# Tuning a nanobody along the strand of a STAS domain

The target was a STAS domain-containing protein from Streptomyces, possibly a single domain of it: MGALWGVRLWGDFDAESIHVVERVTYEVLHSSLAPVVFDLRHVTFANTALLNHLIALRRHRRVGLIGADRLMRLMIEVSGAELPVFPDLAAALSALSADDTP

The starting binder was a nanobody: EVQLVESGGGVVQPGGSLRLSCAASGFNLSDVTNYWYRQAAGIERELIASIATTGGTDYVDSVKGRFTISRDNSENTMYLQMNSLRAEDTGLYYCAAEEPSDGFPVELFMYYWGQGTLVTVSS

A model of the two together, with the target as the first chain:
């Protein structure tokens, strides 16, 4: 039996608003070690504030993304961050649970 | 405590049928979309069927017309009826659910899945 966290975001995320994500991921860090999937399909704008938070979280959890737009994928590539982007939830579940599945 | 327990897997000849069950505890399957996934050796896990809270169903093309997903809300159990089975249907079958959560503009929730039940289609 397995589980992973889902974090779904709506709207804009920058230095002024990243604290709302930080509060939620604080709960994740104090709950379980399960991997985290970020659902970005409803994000209208995100800059390096979100990217940097995801990089920081990855030090403590396996992290994957779905719905990352071209700009987010480019920022990940340029930064060299190990933040895998998946086409859909099924791909993310397969990749993130493979290390936890016997 | 949340649990999903799959059962009903086994060995069957091509053209045969199996019915898989997924018993849930710790939450109500009727409150969320429920899924069946499968994974063949060396292949990524594939979403094959879903059933919404409204009862609406969806299937991947390769199983349409052969597989039927259903849910018994009184038993908190989901089923996958698999007919006209083929060798390529061989794999480990998992049920999964997304635990309900509140949140805006940031929603936190859990995806759960069971241990899987093995289906082997061979002559």
């Amino acid at each position: 039996m397995g589980a992973l966290w889902g974090v779904r975001l709506w709207g804009d995320f920058d230095a002024e608003s990243i604290h709302v994500v930080e509060r939620v991921t604080y709960e994740v860090l104090h709950s379980s070690l399960a991997p985290v999937v970020f659902d970005l399909r409803h994000v209208t704008f995100a800059n390096t504030a979100l990217l940097n938070h995801l990089i920081a979280l990855r030090r403590h959890r396996r992290v994957g993304l779905i719905g990352a737009d071209r700009l987010m994928r480019l920022m990940i590539e340029v930064s060299g961050a190990e933040l895998p982007v998946f086409p859909d939830l099924a791909a993310a579940l397969s990749a993130l649970s493979a290390d936890d599945t016997p | 405590e949340v649990q999903l327990v799959e059962s009903g897997g086994g060995v069957v000849q091509p053209g045969g049928s199996l019915r898989l069950s997924c018993a849930a505890s710790g939450f109500n399957l009727s409150d969320v979309t429920n899924y069946w996934y499968r994974q063949a050796a060396g292949i990524e896990r594939e979403l094959i069927a879903s059933i919404a809270t409204t009862g609406g169903t969806d299937y991947v093309d390769s199983v349409k017309g052969r597989f039927t997903i259903s849910r018994d809300n009184s038993e908190n159990t989901m089923y996958l009826q698999m007919n006209s089975l083929r060798a390529e249907d061989t794999g480990l079958y998992y049920c999964a659910a997304e635990e309900p959560s509140d949140g805006f503009p940031v929603e936190l929730f859990m995806y759960y899945w069971g241990q899987g039940t093995l289906v082997t289609v061979s002559s």

The nanobody's CDR3 loop lay alongside the target's N-terminal strand. Binder residues P105, E107, F109, Y111 and the framework's W113 formed a ladder of backbone hydrogen bonds to target W10, R8, G6, L4 and G2, respectively. Binder V106 and L108 reached the target helix carrying V24, while Y111 reached the one carrying L89 and L93.

All structures and effects here came from computation, with no binding measurements behind them. Residues are numbered sequentially along each chain, without an antibody numbering scheme. Each mutant was built on and compared with the best design so far, called the reference.

## The backbone ladder

P105K replaced a binder proline that rested against target W10 and hydrogen-bonded to its backbone. The substitution was predicted to weaken binding sharply. No reliable pose emerged, so contacts could not explain the loss, though proline's rigid ring may have helped shape the loop.

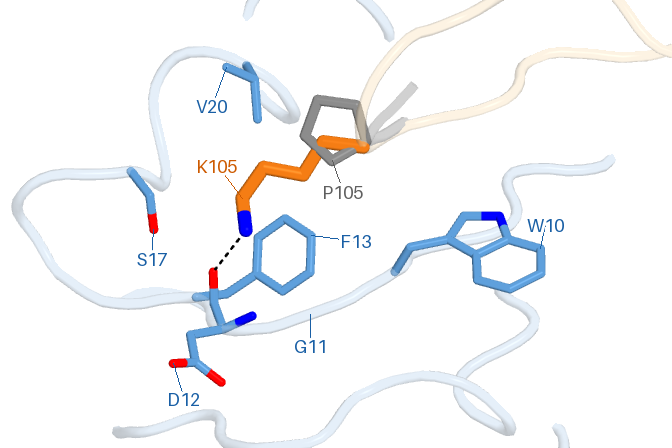
P105K near target W10, F13 and V20, with the old side chain in gray, the new one in orange and target residues in blue. Here and below, any dashes link polar atoms that lie close in one sampled model; a bond that most other predictions lack is treated as absent in the text.

The next mutant combined P105K with E107Q, removing the charge from a glutamate that formed a salt bridge with target R8. This pair was predicted to weaken binding. Its placement was also uncertain, and the lysine was the likelier culprit, given its effect alone.

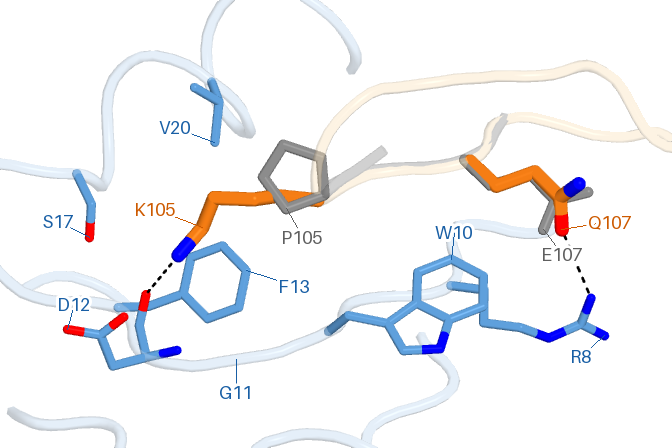
P105K and E107Q beside target R8, W10 and F13.

Y111D and Y112W changed two neighboring tyrosines, the first touching target L4, G6, L89 and L93, the second M1 and A3. Together they were predicted to weaken binding greatly, and left no dependable pose. Aspartate may have been costly among leucines, or tryptophan too bulky, but neither was tested alone.

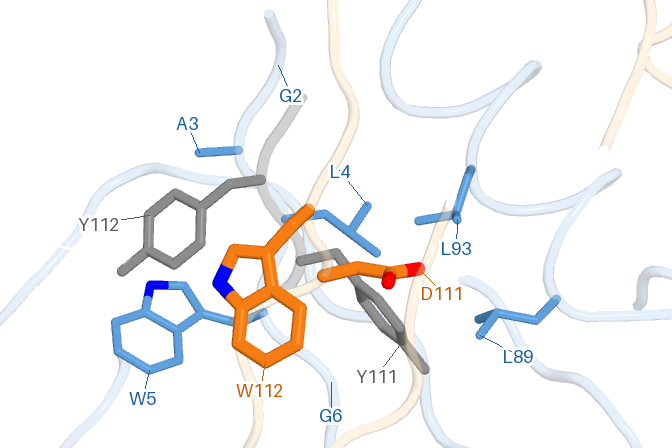
Y111D and Y112W among target A3, L4, L89 and L93.

## Side chains along the strand

M110Y put an aromatic ring where methionine had lain across target A3, L4 and W5. Predicted binding was essentially unchanged, and the starting design remained the reference. Tyrosine touched the same residues, suggesting that this surface could accommodate a ring without rewarding it.

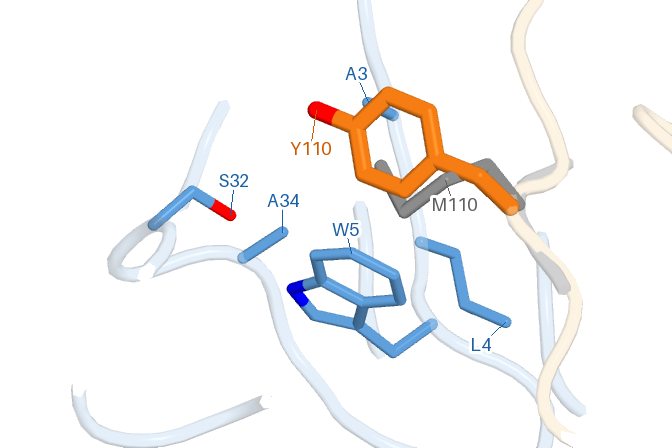
M110Y against target A3, L4 and W5.

M110W placed a larger ring on that patch, while Y111S shortened the tyrosine that reached target L89 and L93. The pair made little difference to predicted binding. Tryptophan added target A34, and serine kept the backbone bond to L4 but lost the helix, where binder F109 now touched L89. Gains and losses may have canceled.

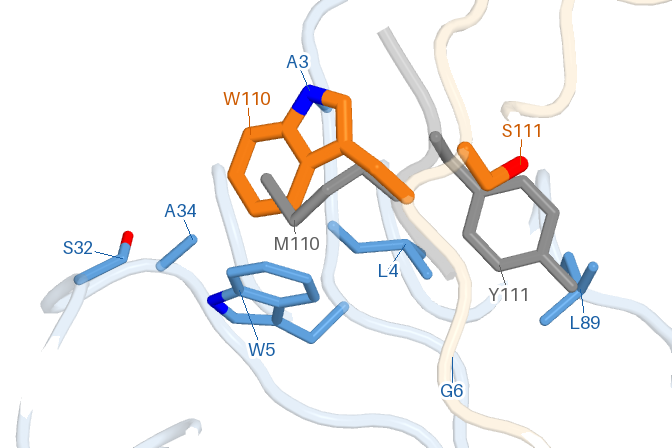
M110W and Y111S with target L4, W5, A34 and L89.

F104V trimmed a phenylalanine whose only partner was target W10. That single substitution was predicted to weaken binding severely. The mutant could not be placed with confidence, but a plausible reading is that valine was too short to replace the contact between two aromatic rings.

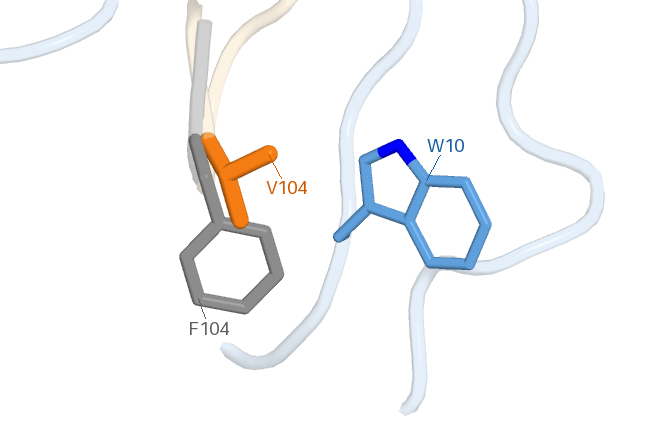
F104V next to target W10.

## Around target R8 and W10

E107Q and M110L altered the binder's salt bridge to target R8 and its contact with A3, L4 and W5. Binding was predicted to stay about level. Glutamine still hydrogen-bonded to R8, perhaps making up for the lost charge, while leucine touched only W5.

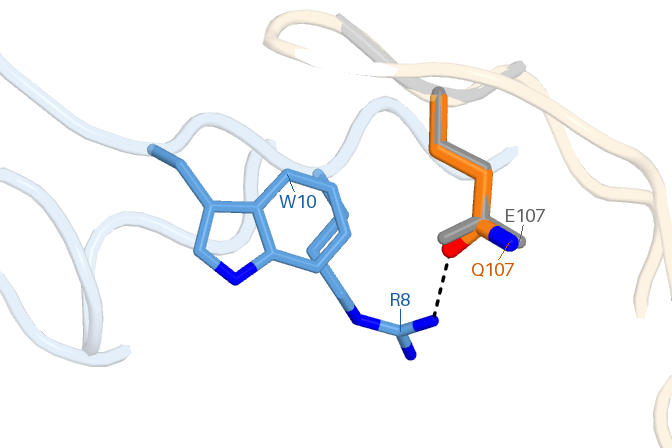
E107Q beside target R8 and W10.

E107D shortened the same glutamate, and L108V shortened a leucine that met target W5, V24, E27 and V28. No clear change in binding was predicted. Aspartate kept the backbone bond but lost the salt bridge, and valine retained only W5 and V24. The salt bridge therefore looked dispensable, possibly because binder E98 also paired with target R8.

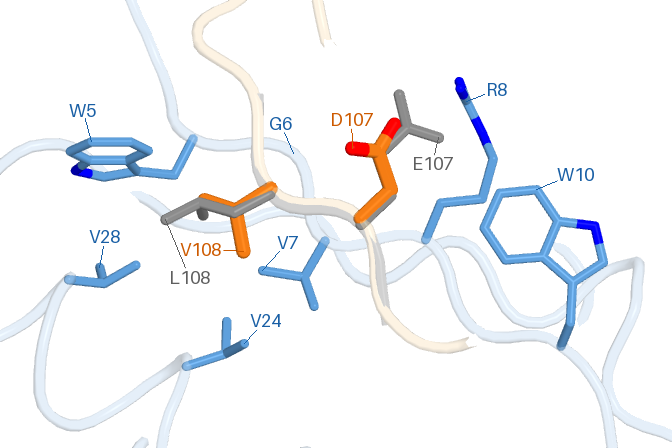
E107D and L108V with target W5, R8, W10, V24 and V28.

F104H and F109Y made two binder rings more polar, one lying on target W10 and the other on G6 and R8. The combination was predicted to weaken binding. Both rings kept their partners, and tyrosine even added a hydrogen bond to R8, although binder R45 lost one to target S97. These contacts did not clearly explain the decline.

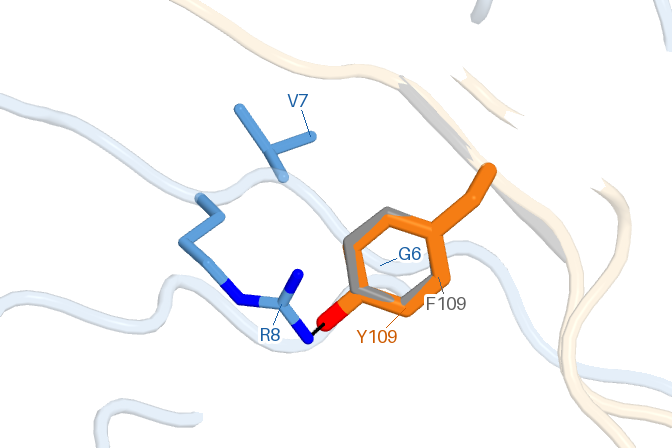
F109Y over target G6, V7 and R8.

V106I enlarged a valine nestled among target L9, F13, V20, V21 and V24, while E107L made the partner of target R8 nonpolar. These substitutions were predicted to weaken binding substantially, with no trustworthy pose to inspect. Isoleucine may have fitted the pocket poorly, or leucine may have been an unsuitable neighbor for arginine.

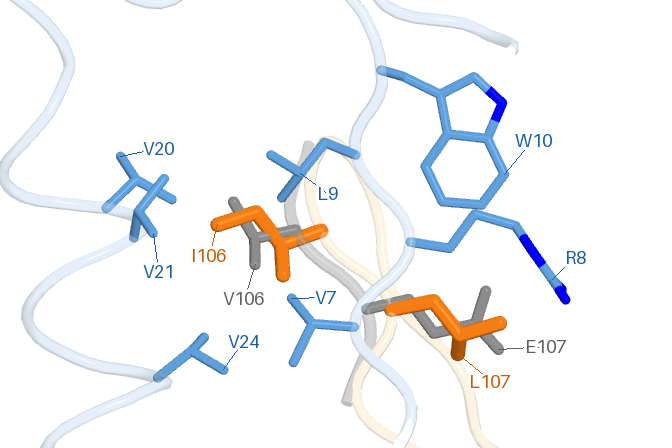
V106I and E107L near target R8, L9, V20, V21 and V24.

P105G and V106K replaced the proline on target W10 and the valine in that hydrophobic pocket. Predicted binding held roughly steady, but the loop rearranged. Glycine made no lasting contact, lysine lay against W10, and binder F104 moved over to target R23, V24 and E27. Glycine's flexibility may have permitted this alternative fit, which was not carried forward.

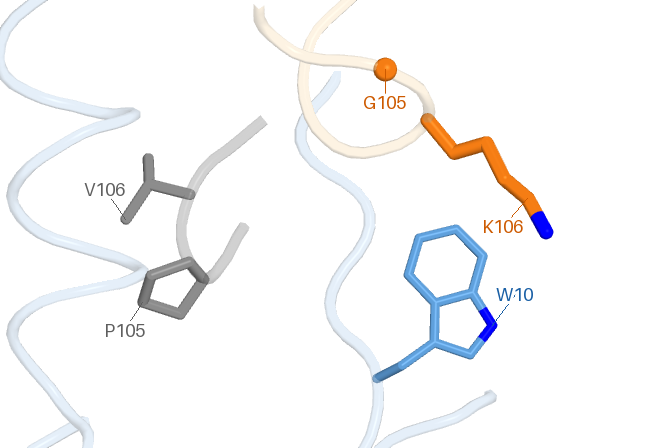
P105G and V106K near target W10, with the old binder superimposed on the new pose.

## Between the strand and the helices

P100S changed a binder proline with no stable target contact, and M110L changed the methionine on target A3, L4 and W5. The pair was predicted to strengthen binding, and both entered the reference. Serine made no steady contact either, leucine touched only W5, and binder W113 gained target L93. Much the same had happened when M110L accompanied E107Q without benefit, so an effect of serine on loop shape was possible but unproven.

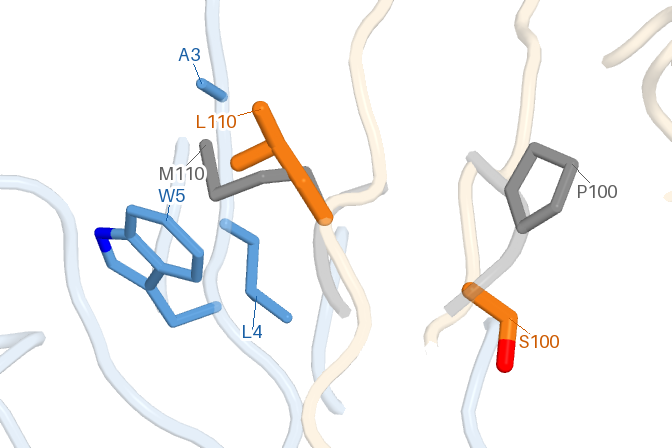
P100S and M110L, shown with target A3, L4 and W5.

P105A removed the proline ring beside target W10, while L108F enlarged the leucine on W5, V24 and V28. A large weakening of binding was predicted, and no convincing pose was found. A looser loop, a crowded phenylalanine or both could have been responsible.

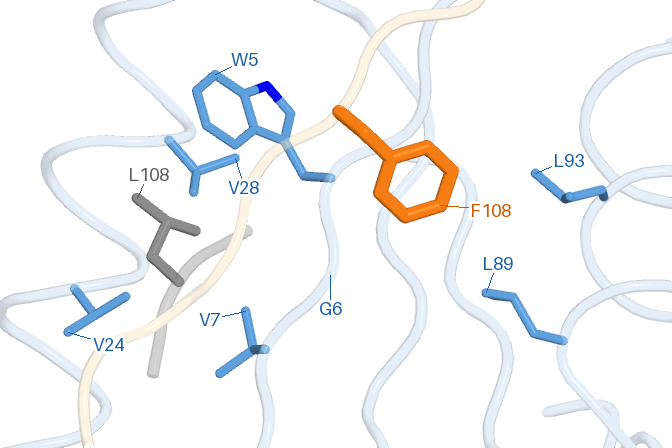
L108F near target W5, V24 and V28, with the mutant superimposed on the reference's pose.

F109V and Y111E removed the rings lying on target G6 and R8 and on L89 and L93, respectively. The mutant was predicted to bind about as well as the reference. Valine kept the old contacts, whereas glutamate retained only its backbone bond to target L4. The surviving ladder may have carried this stretch.

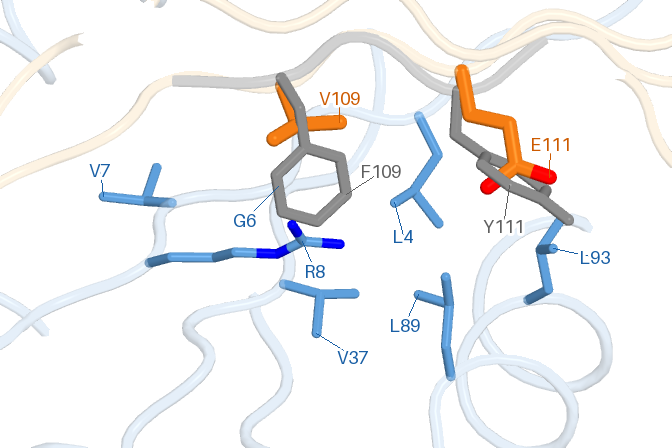
F109V and Y111E with target L4, G6, R8, L89 and L93.

Y111L exchanged the tyrosine on target L89 and L93 for a smaller, nonpolar side chain. On its own, it was predicted to strengthen binding, and it joined the reference. Leucine kept target L93 and the backbone bond to L4, while binder F109 picked up L89. A compact aliphatic group probably suited this leucine-rich patch better than a long ring with a polar tip.

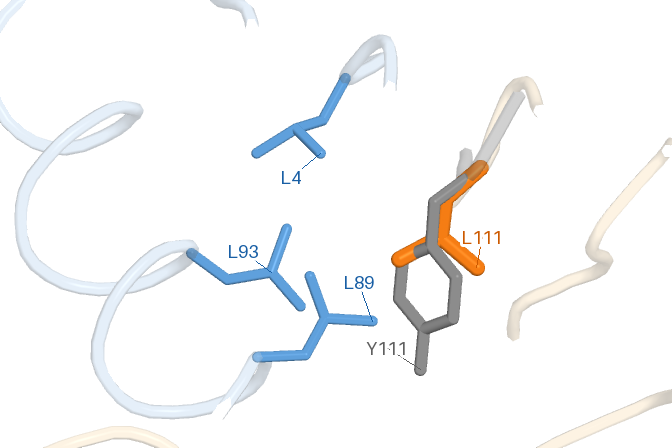
Y111L among target L4, L89 and L93.

## The pocket beside target V20

V106M lengthened the pocket-filling valine, and F109Y added a hydroxyl to the ring now touching target G6, R8 and L89. Binding was predicted to weaken. Methionine gained target V7 but lost F13, tyrosine lost L89, and binder L108 slipped off target V28. Both mutants containing F109Y had now fared poorly, though neither isolated it.

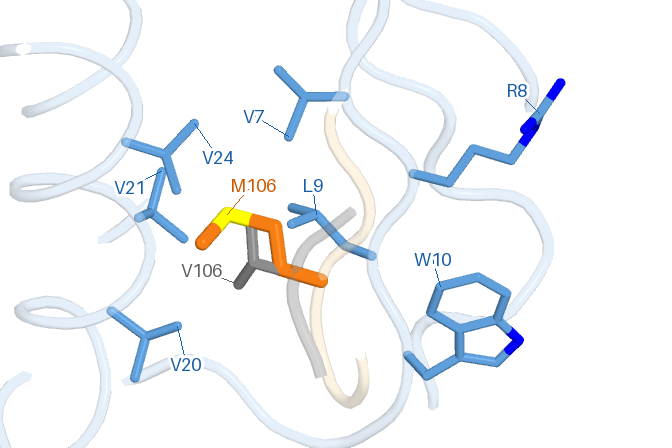
V106M among target V7, L9, V20, V21 and V24.

P105W put a bulky aromatic group in place of the proline on target W10. It was predicted to weaken binding. Tryptophan preserved the backbone bond but leaned on target V20, while binder F104 lost W10 and binder V106 lost V21. The large ring seemed to disturb its neighbors' packing.

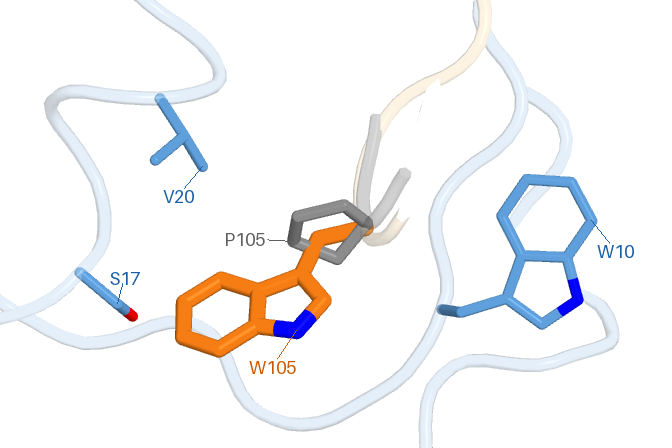
P105W near target W10, S17 and V20.

## From target R8 to the N-terminus

E107Q neutralized the glutamate paired with target R8, and Y112F removed the hydroxyl from a tyrosine that only grazed M1, G2 and A3. Together they were predicted to strengthen binding, and both were kept. Glutamine hydrogen-bonded to R8, phenylalanine settled against M1 and A3, and binder L111 and E44 gained target L89 and A91, respectively. Closer packing may have helped, but neither substitution could be credited alone.

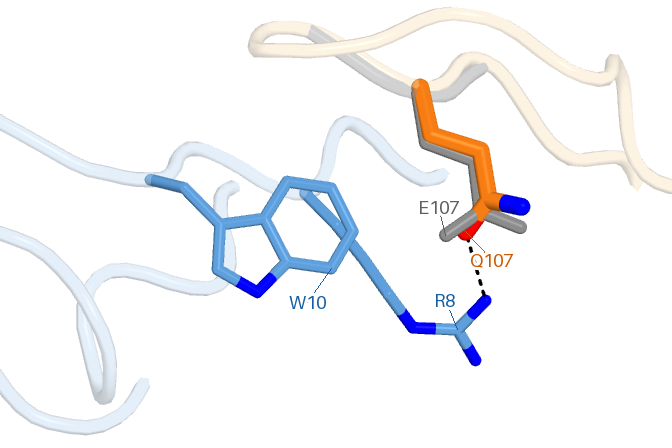
E107Q with target R8 and W10.

L111Y restored the original tyrosine where leucine touched target L89 and L93. The reversal was predicted to weaken binding markedly. Tyrosine kept the same partners, but binder F109 lost target L89, mirroring the earlier exchange. Leucine apparently left room for both binder side chains to reach the helix.

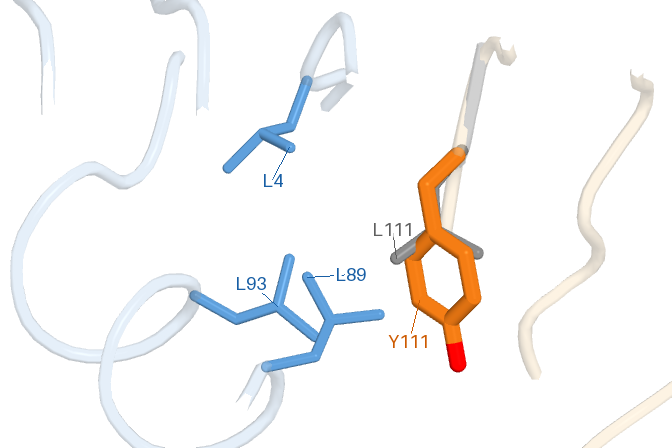
L111Y beside target L4, L89 and L93.

## What this target wants from a binder

The best design carried P100S, E107Q, M110L, Y111L and Y112F, which together were predicted to strengthen binding greatly over the start, with a confidently modelled interface.

Its sequence was: EVQLVESGGGVVQPGGSLRLSCAASGFNLSDVTNYWYRQAAGIERELIASIATTGGTDYVDSVKGRFTISRDNSENTMYLQMNSLRAEDTGLYYCAAEESSDGFPVQLFLLFWGQGTLVTVSS

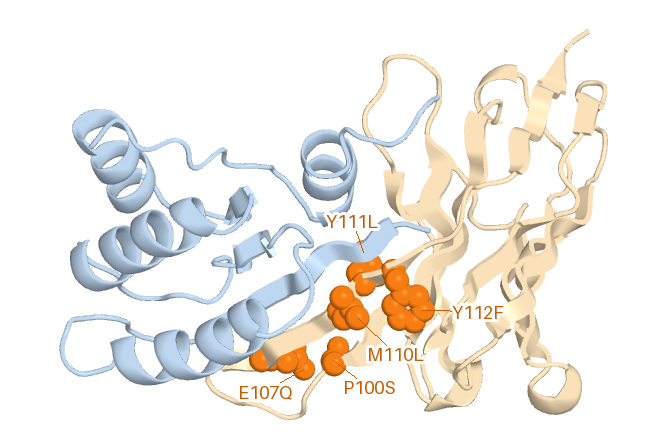
The whole final complex, with the target in pale blue, the binder in pale orange and side chains that differ from the start as orange spheres.

The predictions favored a binder that paired with the target's strand through the backbones of positions 105, 107, 109, 111 and 113, with well-fitted hydrophobic side chains on either side. Near target W10 and the adjoining helix, that meant phenylalanine at binder position 104, proline at 105, valine at 106 and a modest aliphatic residue at 108. Opposite target R8, position 107 accepted polar side chains with or without a negative charge, while binder E98 supplied a salt bridge.

The clearest predicted gain came from leucine at binder position 111, sharing the target's L89 and L93 patch with binder F109 and W113. Position 110 accepted several large hydrophobic residues, while serine at 100 and phenylalanine at 112 were favored only as members of pairs.

The predictions argued against valine at 104, lysine or tryptophan at 105, and tyrosine in place of leucine at 111. Larger hydrophobic residues at 106 or 108, tyrosine at 109, and aspartate at 111 with tryptophan at 112 also looked unfavorable, although that evidence came only from double mutants.